Student: How can a binder grip a surface where charged arginines sit beside nonpolar leucines and a proline? The target is a Pseudomonas ferredoxin subunit of a nitrite reductase or ring-hydroxylating dioxygenase, and the binder is a nanobody.

Target sequence: MDFEKTVARSALPEGGKVVVEVRGHSILLCRLQGQVLAVQNRCTHAGSRLDSGLIAEGSIRCPLHGVRFDLHTGQCLNVRLGCAPLKCFATRETGDHIEVEAIEH

Starting nanobody: QVQLQESGGGLVQAGGSLRLSCAASGSTFNILAMDWDRQAPGKQRELVATIFSDGITDYADSVKGRFTISRDNAKNTVYLQMNSLKPEDTAVYYCNAFQQVGRGAFKYYWGQGTQVTVSS

Folding the sequences together gives this model.
């Protein structure tokens, strides 16, 4: 599994979000209870970017229609909508930086 | 600001019914979605039902066919009709609202919760 160096640890405080690009994927990084989570930065309902949405109770709400996605699994919690799961990416913290799984586009 | 007030919880025998209410007051413009979530003792909070601003509804698999979310726009109130209740439905039920307050600006609001207890 390849990892790519992204932002500094300080760029992602608890409860924060930041967008990174890795191998053509737009990825939303979040810090929840100390853990770095990474999901595709594109809602699978209508294609909106997720970075301006809100996080609560381990999920993110898409800013366009308010569809909820679990940040640990990427699953769409509004199951009747039939949205595909968000792609999730492995992360690790090495030294001062956050590294993200580099998956080919 | 939006304030949410839940009501309608209580103790009921398995197979019974309850209707929860969530009254929204204040600046209720541009609410994109309202949910019912629940949290049982020792468990994480889970999404139960959603009603979107366009009227589309959605349900967790565990309650599908038994629970119905609805909205009365005249009263700014969302309801959760809970039928065929099971002991597994015992939880504190929370109402929440997701509001757009500006370009790229959003707020979440949560009620204080109402207890539902289903006895066997």
């Amino acid at each position: 599994m390849d990892f790519e160096k992204t932002v500094a640890r300080s760029a992602l405080p608890e409860g924060g979000k930041v967008v990174v690009e890795v191998r053509g994927h737009s990825i939303l990084l979040c810090r929840l209870q100390g853990q770095v989570l990474a999901v595709q930065n594109r809602c699978t309902h209508a294609g909106s970017r997720l970075d301006s949405g809100l996080i609560a109770e381990g999920s993110i709400r898409c800013p366009l229609h308010g569809v909820r996605f679990d940040l640990h699994t990427g699953q769409c919690l509004n199951v009747r909508l039939g949205c595909a799961p968000l792609k999730c990416f492995a992360t690790r913290e090495t030294g001062d930086h956050i590294e993200v799984e580099a998956i080919e586009h | 600001q939006v304030q949410l007030q839940e009501s309608g919880g209580g103790l009921v025998q398995a197979g019974g019914s309850l209707r929860l209410s969530c009254a929204a007051s204040g600046s209720t413009f541009n609410i994109l979605a309202m949910d019912w979530d629940r949290q049982a003792p020792g468990k994480q909070r889970e999404l139960v039902a959603t009603i979107f601003s366009d009227g589309i509804t959605d349900y967790a698999d565990s309650v599908k066919g038994r629970f119905t979310i609805s909205r009365d726009n005249a009263k700014n109130t969302v309801y959760l009709q809970m039928n065929s209740l099971k002991p597994e439905d015992t939880a504190v039920y929370y109402c929440n609202a997701f509001q757009q307050v500006g370009r790229g600006a959003f707020k979440y609001y949560w009620g204080q919760g109402t207890q539902v207890t289903v006895s066997s």

Tutor: It has to suit both kinds of chemistry at close range. Every structure and effect here comes from computational prediction rather than measurement. Numbering runs sequentially along each chain, with no antibody scheme, and each candidate is built on the baseline, the best design so far.

Student: Binder Tyr108, in the CDR3 loop, lies against target Leu54, Ala56 and Arg61, hydrogen bonding to that arginine. Does serine in its place favour binding or disfavour it?

Tutor: Disfavours it, by prediction. No reliable pose emerges; serine may be too small and polar for this patch.

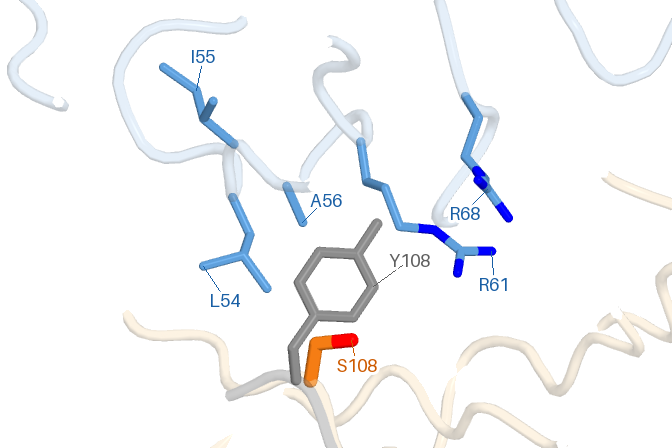
Serine (orange) in place of binder Tyr108 (gray), with target residues including Leu54, Ala56 and Arg61 in blue. The close-ups each come from a single predicted structure, whose polar contacts are dashed; the text follows the consensus of the predictions, so the two can differ.

Student: Binder Asp35 forms salt bridges with target Arg61 and Arg68. Binder Phe52 touches target His65, Val67, Asn78 and Leu81, while binder Asp58 hydrogen bonds to target Asn78 and the backbone of Val79 and Arg80. Tell me whether tyrosine in place of Asp35, with glycines in place of Phe52 and Asp58, leaves binding better or worse.

Tutor: Far worse, as modelled, and the pose is uncertain. Charge pairing, packing and hydrogen bonding could all suffer, but their shares are inseparable.

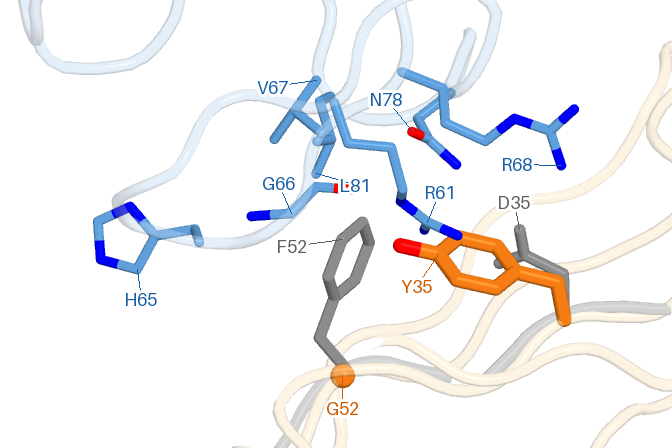
Tyrosine and glycine in place of Asp35 and Phe52, overlaid on the earlier pose near target Arg61, His65 and Arg68.

Student: Back at target Leu54, Ala56 and Arg61, how does leucine in place of Tyr108 change affinity?

Tutor: It is predicted to raise it greatly, and this becomes the baseline. Leucine only grazes those residues, so contacts don't explain the gain. Given serine's result, a medium-sized nonpolar side chain may fit best.

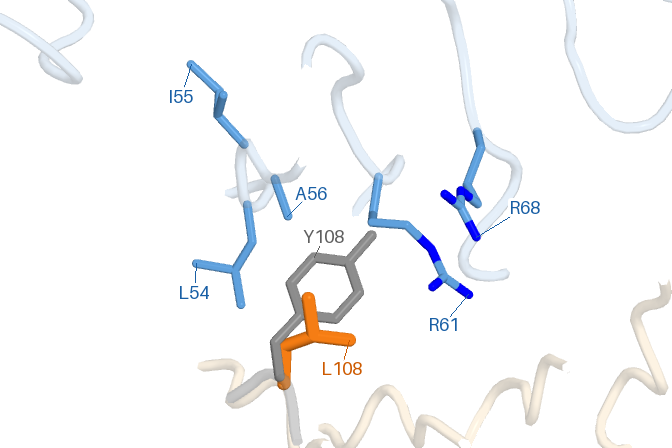
Leucine in place of Tyr108, near target Leu54, Ala56 and Arg61.

Student: Binder Phe98 rests on target Leu54, Arg61, Cys62, Pro63 and Gly66. What is the expected affinity change with leucine in its place?

Tutor: A large predicted decrease, with no dependable pose. This patch probably needs the ring's broad, flat face.

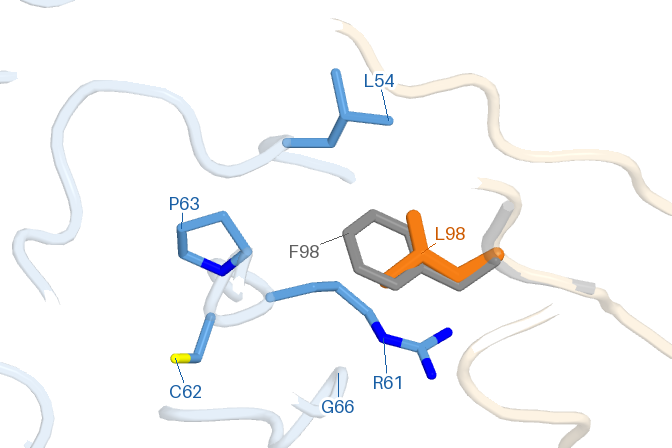
Leucine in place of Phe98, near target Leu54, Arg61 and Pro63.

Student: Binder Asp58 holds target Asn78 through Arg80, binder Asn96 hydrogen bonds to target Arg61, and binder Phe106 covers target Ser52, Leu54 and Pro63. Would binding be better or worse with glutamine, lysine and valine in their respective places?

Tutor: Far worse, the prediction suggests, with placement unresolved. Lysine might repel target Arg61, though any of these substitutions could be responsible.

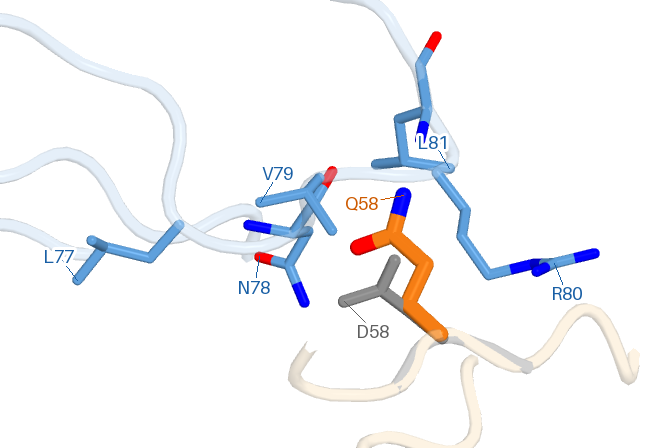
Glutamine in place of Asp58, overlaid on the earlier pose near target Asn78, Val79 and Arg80.

Student: Binder Lys107 only brushes target Leu54. Does glutamate in its place favour binding or disfavour it?

Tutor: Neither, it seems from the prediction, so lysine stays. Glutamate's contact is equally faint, which may be why reversing the charge matters little.

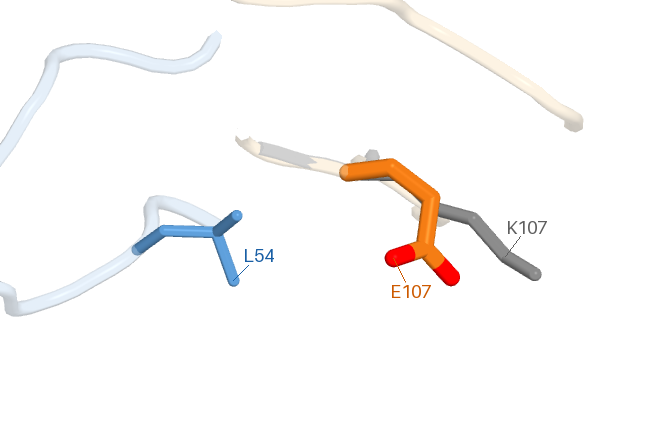
Glutamate in place of Lys107, near target Leu54.

Student: Tell me whether isoleucine in place of Phe106, the ring over target Ser52, Leu54 and Pro63, leaves binding better or worse.

Tutor: Far worse, as computed, without a trustworthy pose. Being nonpolar is apparently insufficient; isoleucine branches near the backbone and may lack the reach.

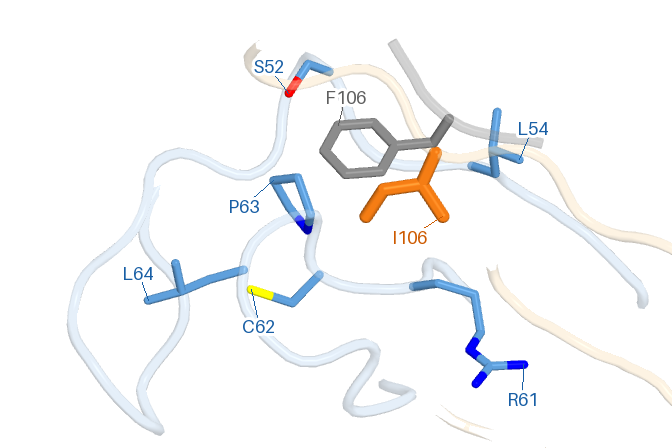
Isoleucine in place of Phe106, overlaid on the earlier pose near target Ser52, Leu54 and Pro63.

Student: Another candidate has glycine in place of that same Phe106, plus leucines in place of Phe52 and Asp58, which both meet target Asn78 and its neighbours. How does affinity change?

Tutor: It is expected to fall sharply. No clear pose results; losing aromatic surface and hydrogen bond acceptors together is a plausible cause.

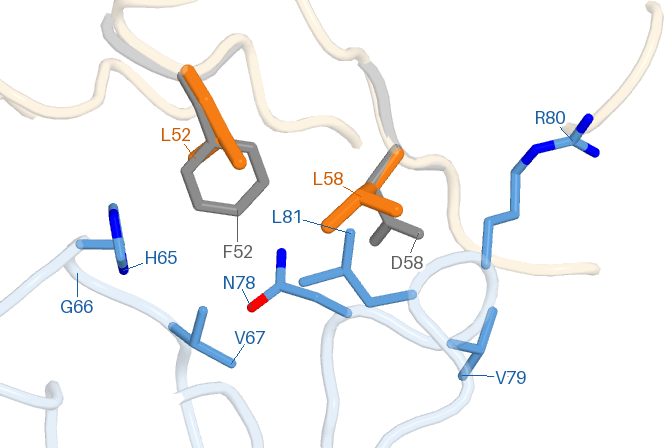
Leucines in place of Phe52 and Asp58, overlaid on the earlier pose near target His65, Asn78 and Arg80.

Student: Binder Thr50 hydrogen bonds to target Asn78, binder Tyr59 skims target Val79 and Arg80, and binder Phe98 covers the patch around target Pro63. What affinity change is expected with glutamine, tryptophan and glutamine in their respective places?

Tutor: A large computed decrease, and the pose shifts. Binder Gln50 hydrogen bonds to target Asn78 and the Gly66 backbone. Target Arg80 meets binder Trp59 but loses binder Lys64. Binder Gln98 touches target Leu54 and Arg61 and bonds to the Cys62 backbone, leaving Pro63 and Gly66. New hydrogen bonds perhaps cannot repay the lost packing.

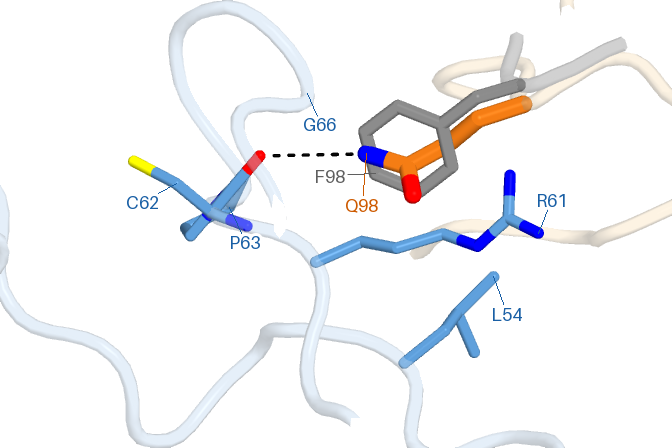
Glutamine in place of Phe98, near target Leu54, Arg61 and Cys62.

Student: Binder Asp58 and Tyr59 face target Val79 and Arg80, and binder Asn96 bonds to target Arg61. Would binding be better or worse with methionine, threonine and aspartate in their respective places?

Tutor: Far worse, by prediction. Binder Met58 lies along target Asn78 through Arg80 without hydrogen bonds, and binder Thr59 makes little contact. Binder Phe98 loses target Pro63, and binder Phe106 loses target Leu54. These losses seem to outweigh binder Asp96's salt bridges to target Arg61 and Arg68, and binder Leu47's new contact with target Asn78.

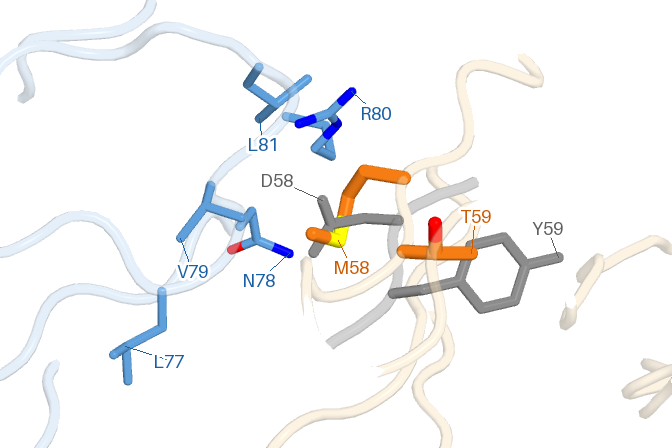
Methionine and threonine in place of Asp58 and Tyr59, near target Asn78, Val79 and Arg80.

Student: Does glycine alone in place of Asp58, the partner of target Asn78 through Arg80, favour binding or disfavour it?

Tutor: Disfavours it, as modelled. Glycine makes no lasting contact. Binder Arg45 pairs with target Glu57 and binder Leu47 reaches target Asn78, but binder Phe98 and Phe106 lose the same contacts as before. The aspartate therefore appears to steady the wider interface.

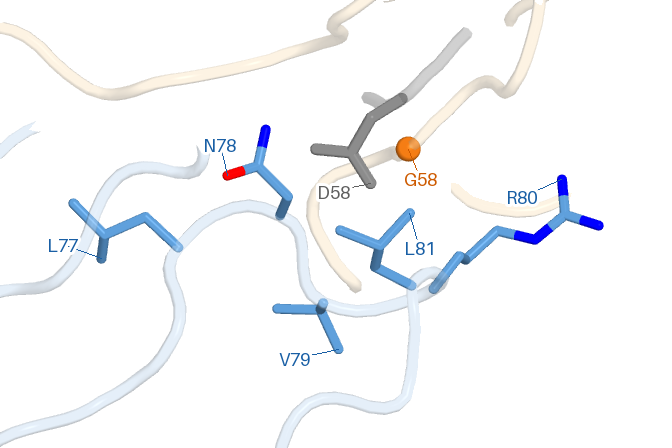
Glycine in place of Asp58, near target Asn78, Val79 and Arg80.

Student: Take arginine in place of Tyr59, beside target Val79 and Arg80; aspartate in place of Asn96, bonded to target Arg61; and methionine in place of Phe106, over target Ser52, Leu54 and Pro63. Tell me whether binding ends up better or worse.

Tutor: Better, by prediction, and all three join Leu108 in the baseline. Binder Asp96 forms salt bridges with target Arg61 and Arg68, and binder Met106 keeps target Leu54 and Pro63, perhaps reaching where isoleucine cannot. Binder Arg59 lies against target Arg80 despite their like charges, while binder Lys64 loses that packing. The salt bridges may help, but no substitution here is isolated.

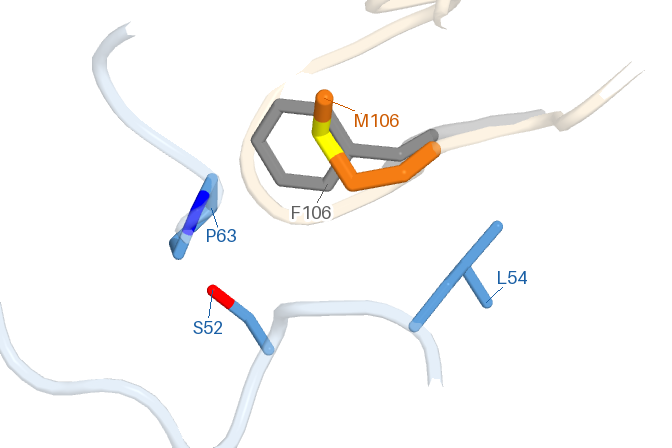
Methionine in place of Phe106, near target Ser52, Leu54 and Pro63.

Student: Binder Phe52 and Asp58 still meet target Asn78 and its neighbours, and binder Thr57 grazes target Arg80. How does affinity change with leucine in place of Phe52, serine in place of Thr57 and tyrosine in place of Asp58?

Tutor: Predicted affinity drops steeply, and the pose is doubtful. Losing the phenylalanine's packing and the carboxylate seems a likelier cause than the serine.

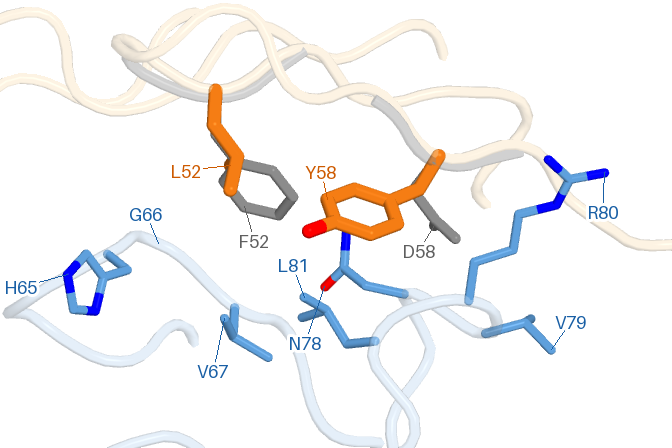
Tyrosine and leucine in place of Asp58 and Phe52, near target His65, Asn78 and Arg80.

Student: Binder Arg59 touches target Arg80, binder Met106 target Leu54 and Pro63, and binder Leu108 now target Arg61. What affinity change is expected with tyrosine, phenylalanine and aspartate in their respective places?

Tutor: A large modelled decrease, with no settled pose. The first two restore an earlier baseline's residues, so suspicion falls on binder Asp108, whose charge may be costly beside target Leu54 and Ala56.

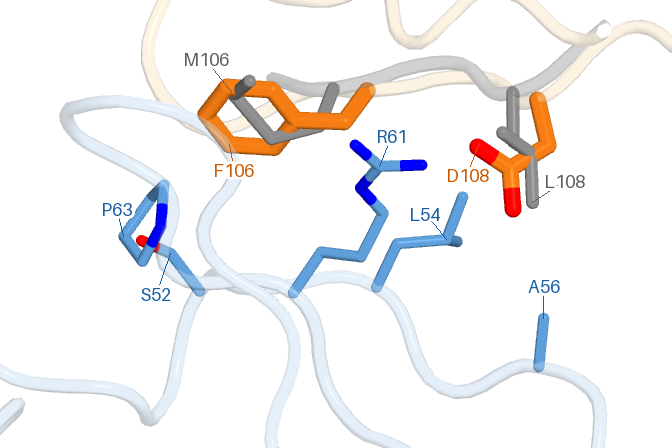
Phenylalanine and aspartate in place of Met106 and Leu108, near target Leu54, Ala56, Arg61 and Pro63.

Student: Would binding be better or worse with arginine in place of Thr50, which hydrogen bonds to target Asn78?

Tutor: Far worse, the prediction indicates, and the binder cannot be placed reliably. Arginine may crowd the site or repel the target's arginines.

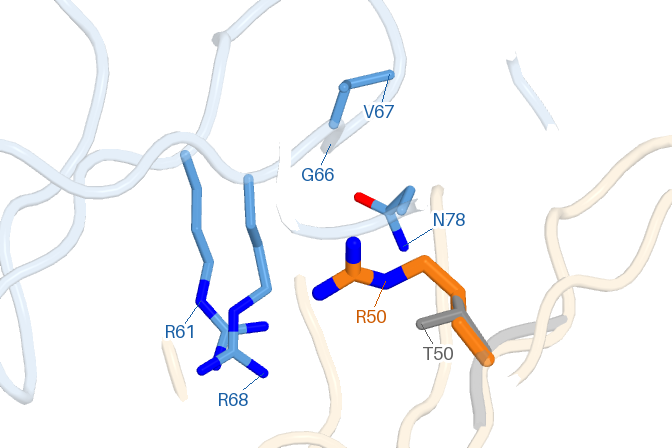
Arginine in place of Thr50, overlaid on the earlier pose near target Arg61, Arg68 and Asn78.

Student: Binder Gly104 scarcely reaches target Ser52. Does serine in its place favour binding or disfavour it?

Tutor: Neither; predicted binding looks about equal, so glycine stays. Serine's contact is just as light, suggesting a peripheral position.

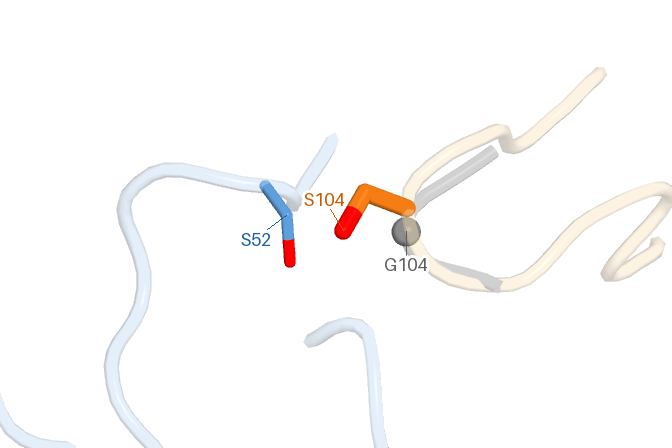
Serine in place of Gly104, near target Ser52.

Student: Which design is best overall?

Tutor: The one carrying Arg59, Asp96, Met106 and Leu108, which is predicted to bind far better than the start, with a confidently modelled interface.

Its sequence: QVQLQESGGGLVQAGGSLRLSCAASGSTFNILAMDWDRQAPGKQRELVATIFSDGITDRADSVKGRFTISRDNAKNTVYLQMNSLKPEDTAVYYCDAFQQVGRGAMKLYWGQGTQVTVSS

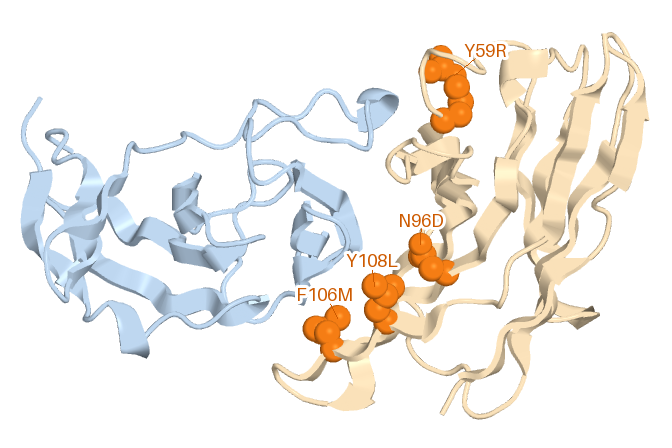
The final complex, with the target pale blue, the binder pale orange and side chains that differ from the start as orange spheres.

Student: So what does this target want from a binder?

Tutor: The predictions favour acidic residues facing target Arg61 and Arg68, here binder Asp35, Asp37 and Asp96, though none is changed alone. In the binder's CDR2, they favour Asp58 for accepting backbone hydrogen bonds, a small polar Thr50, and probably an aromatic Phe52. Over target Leu54, Arg61 and Pro63, they favour carefully shaped nonpolar side chains: phenylalanine at binder position 98, methionine or phenylalanine at 106, and leucine at 108.

They argue against removing the ring at 98 or the carboxylate at 58, and against arginine at 50, isoleucine at 106, and serine or probably aspartate at 108. Binder positions 104 and 107 seem indifferent to the substitutions tried.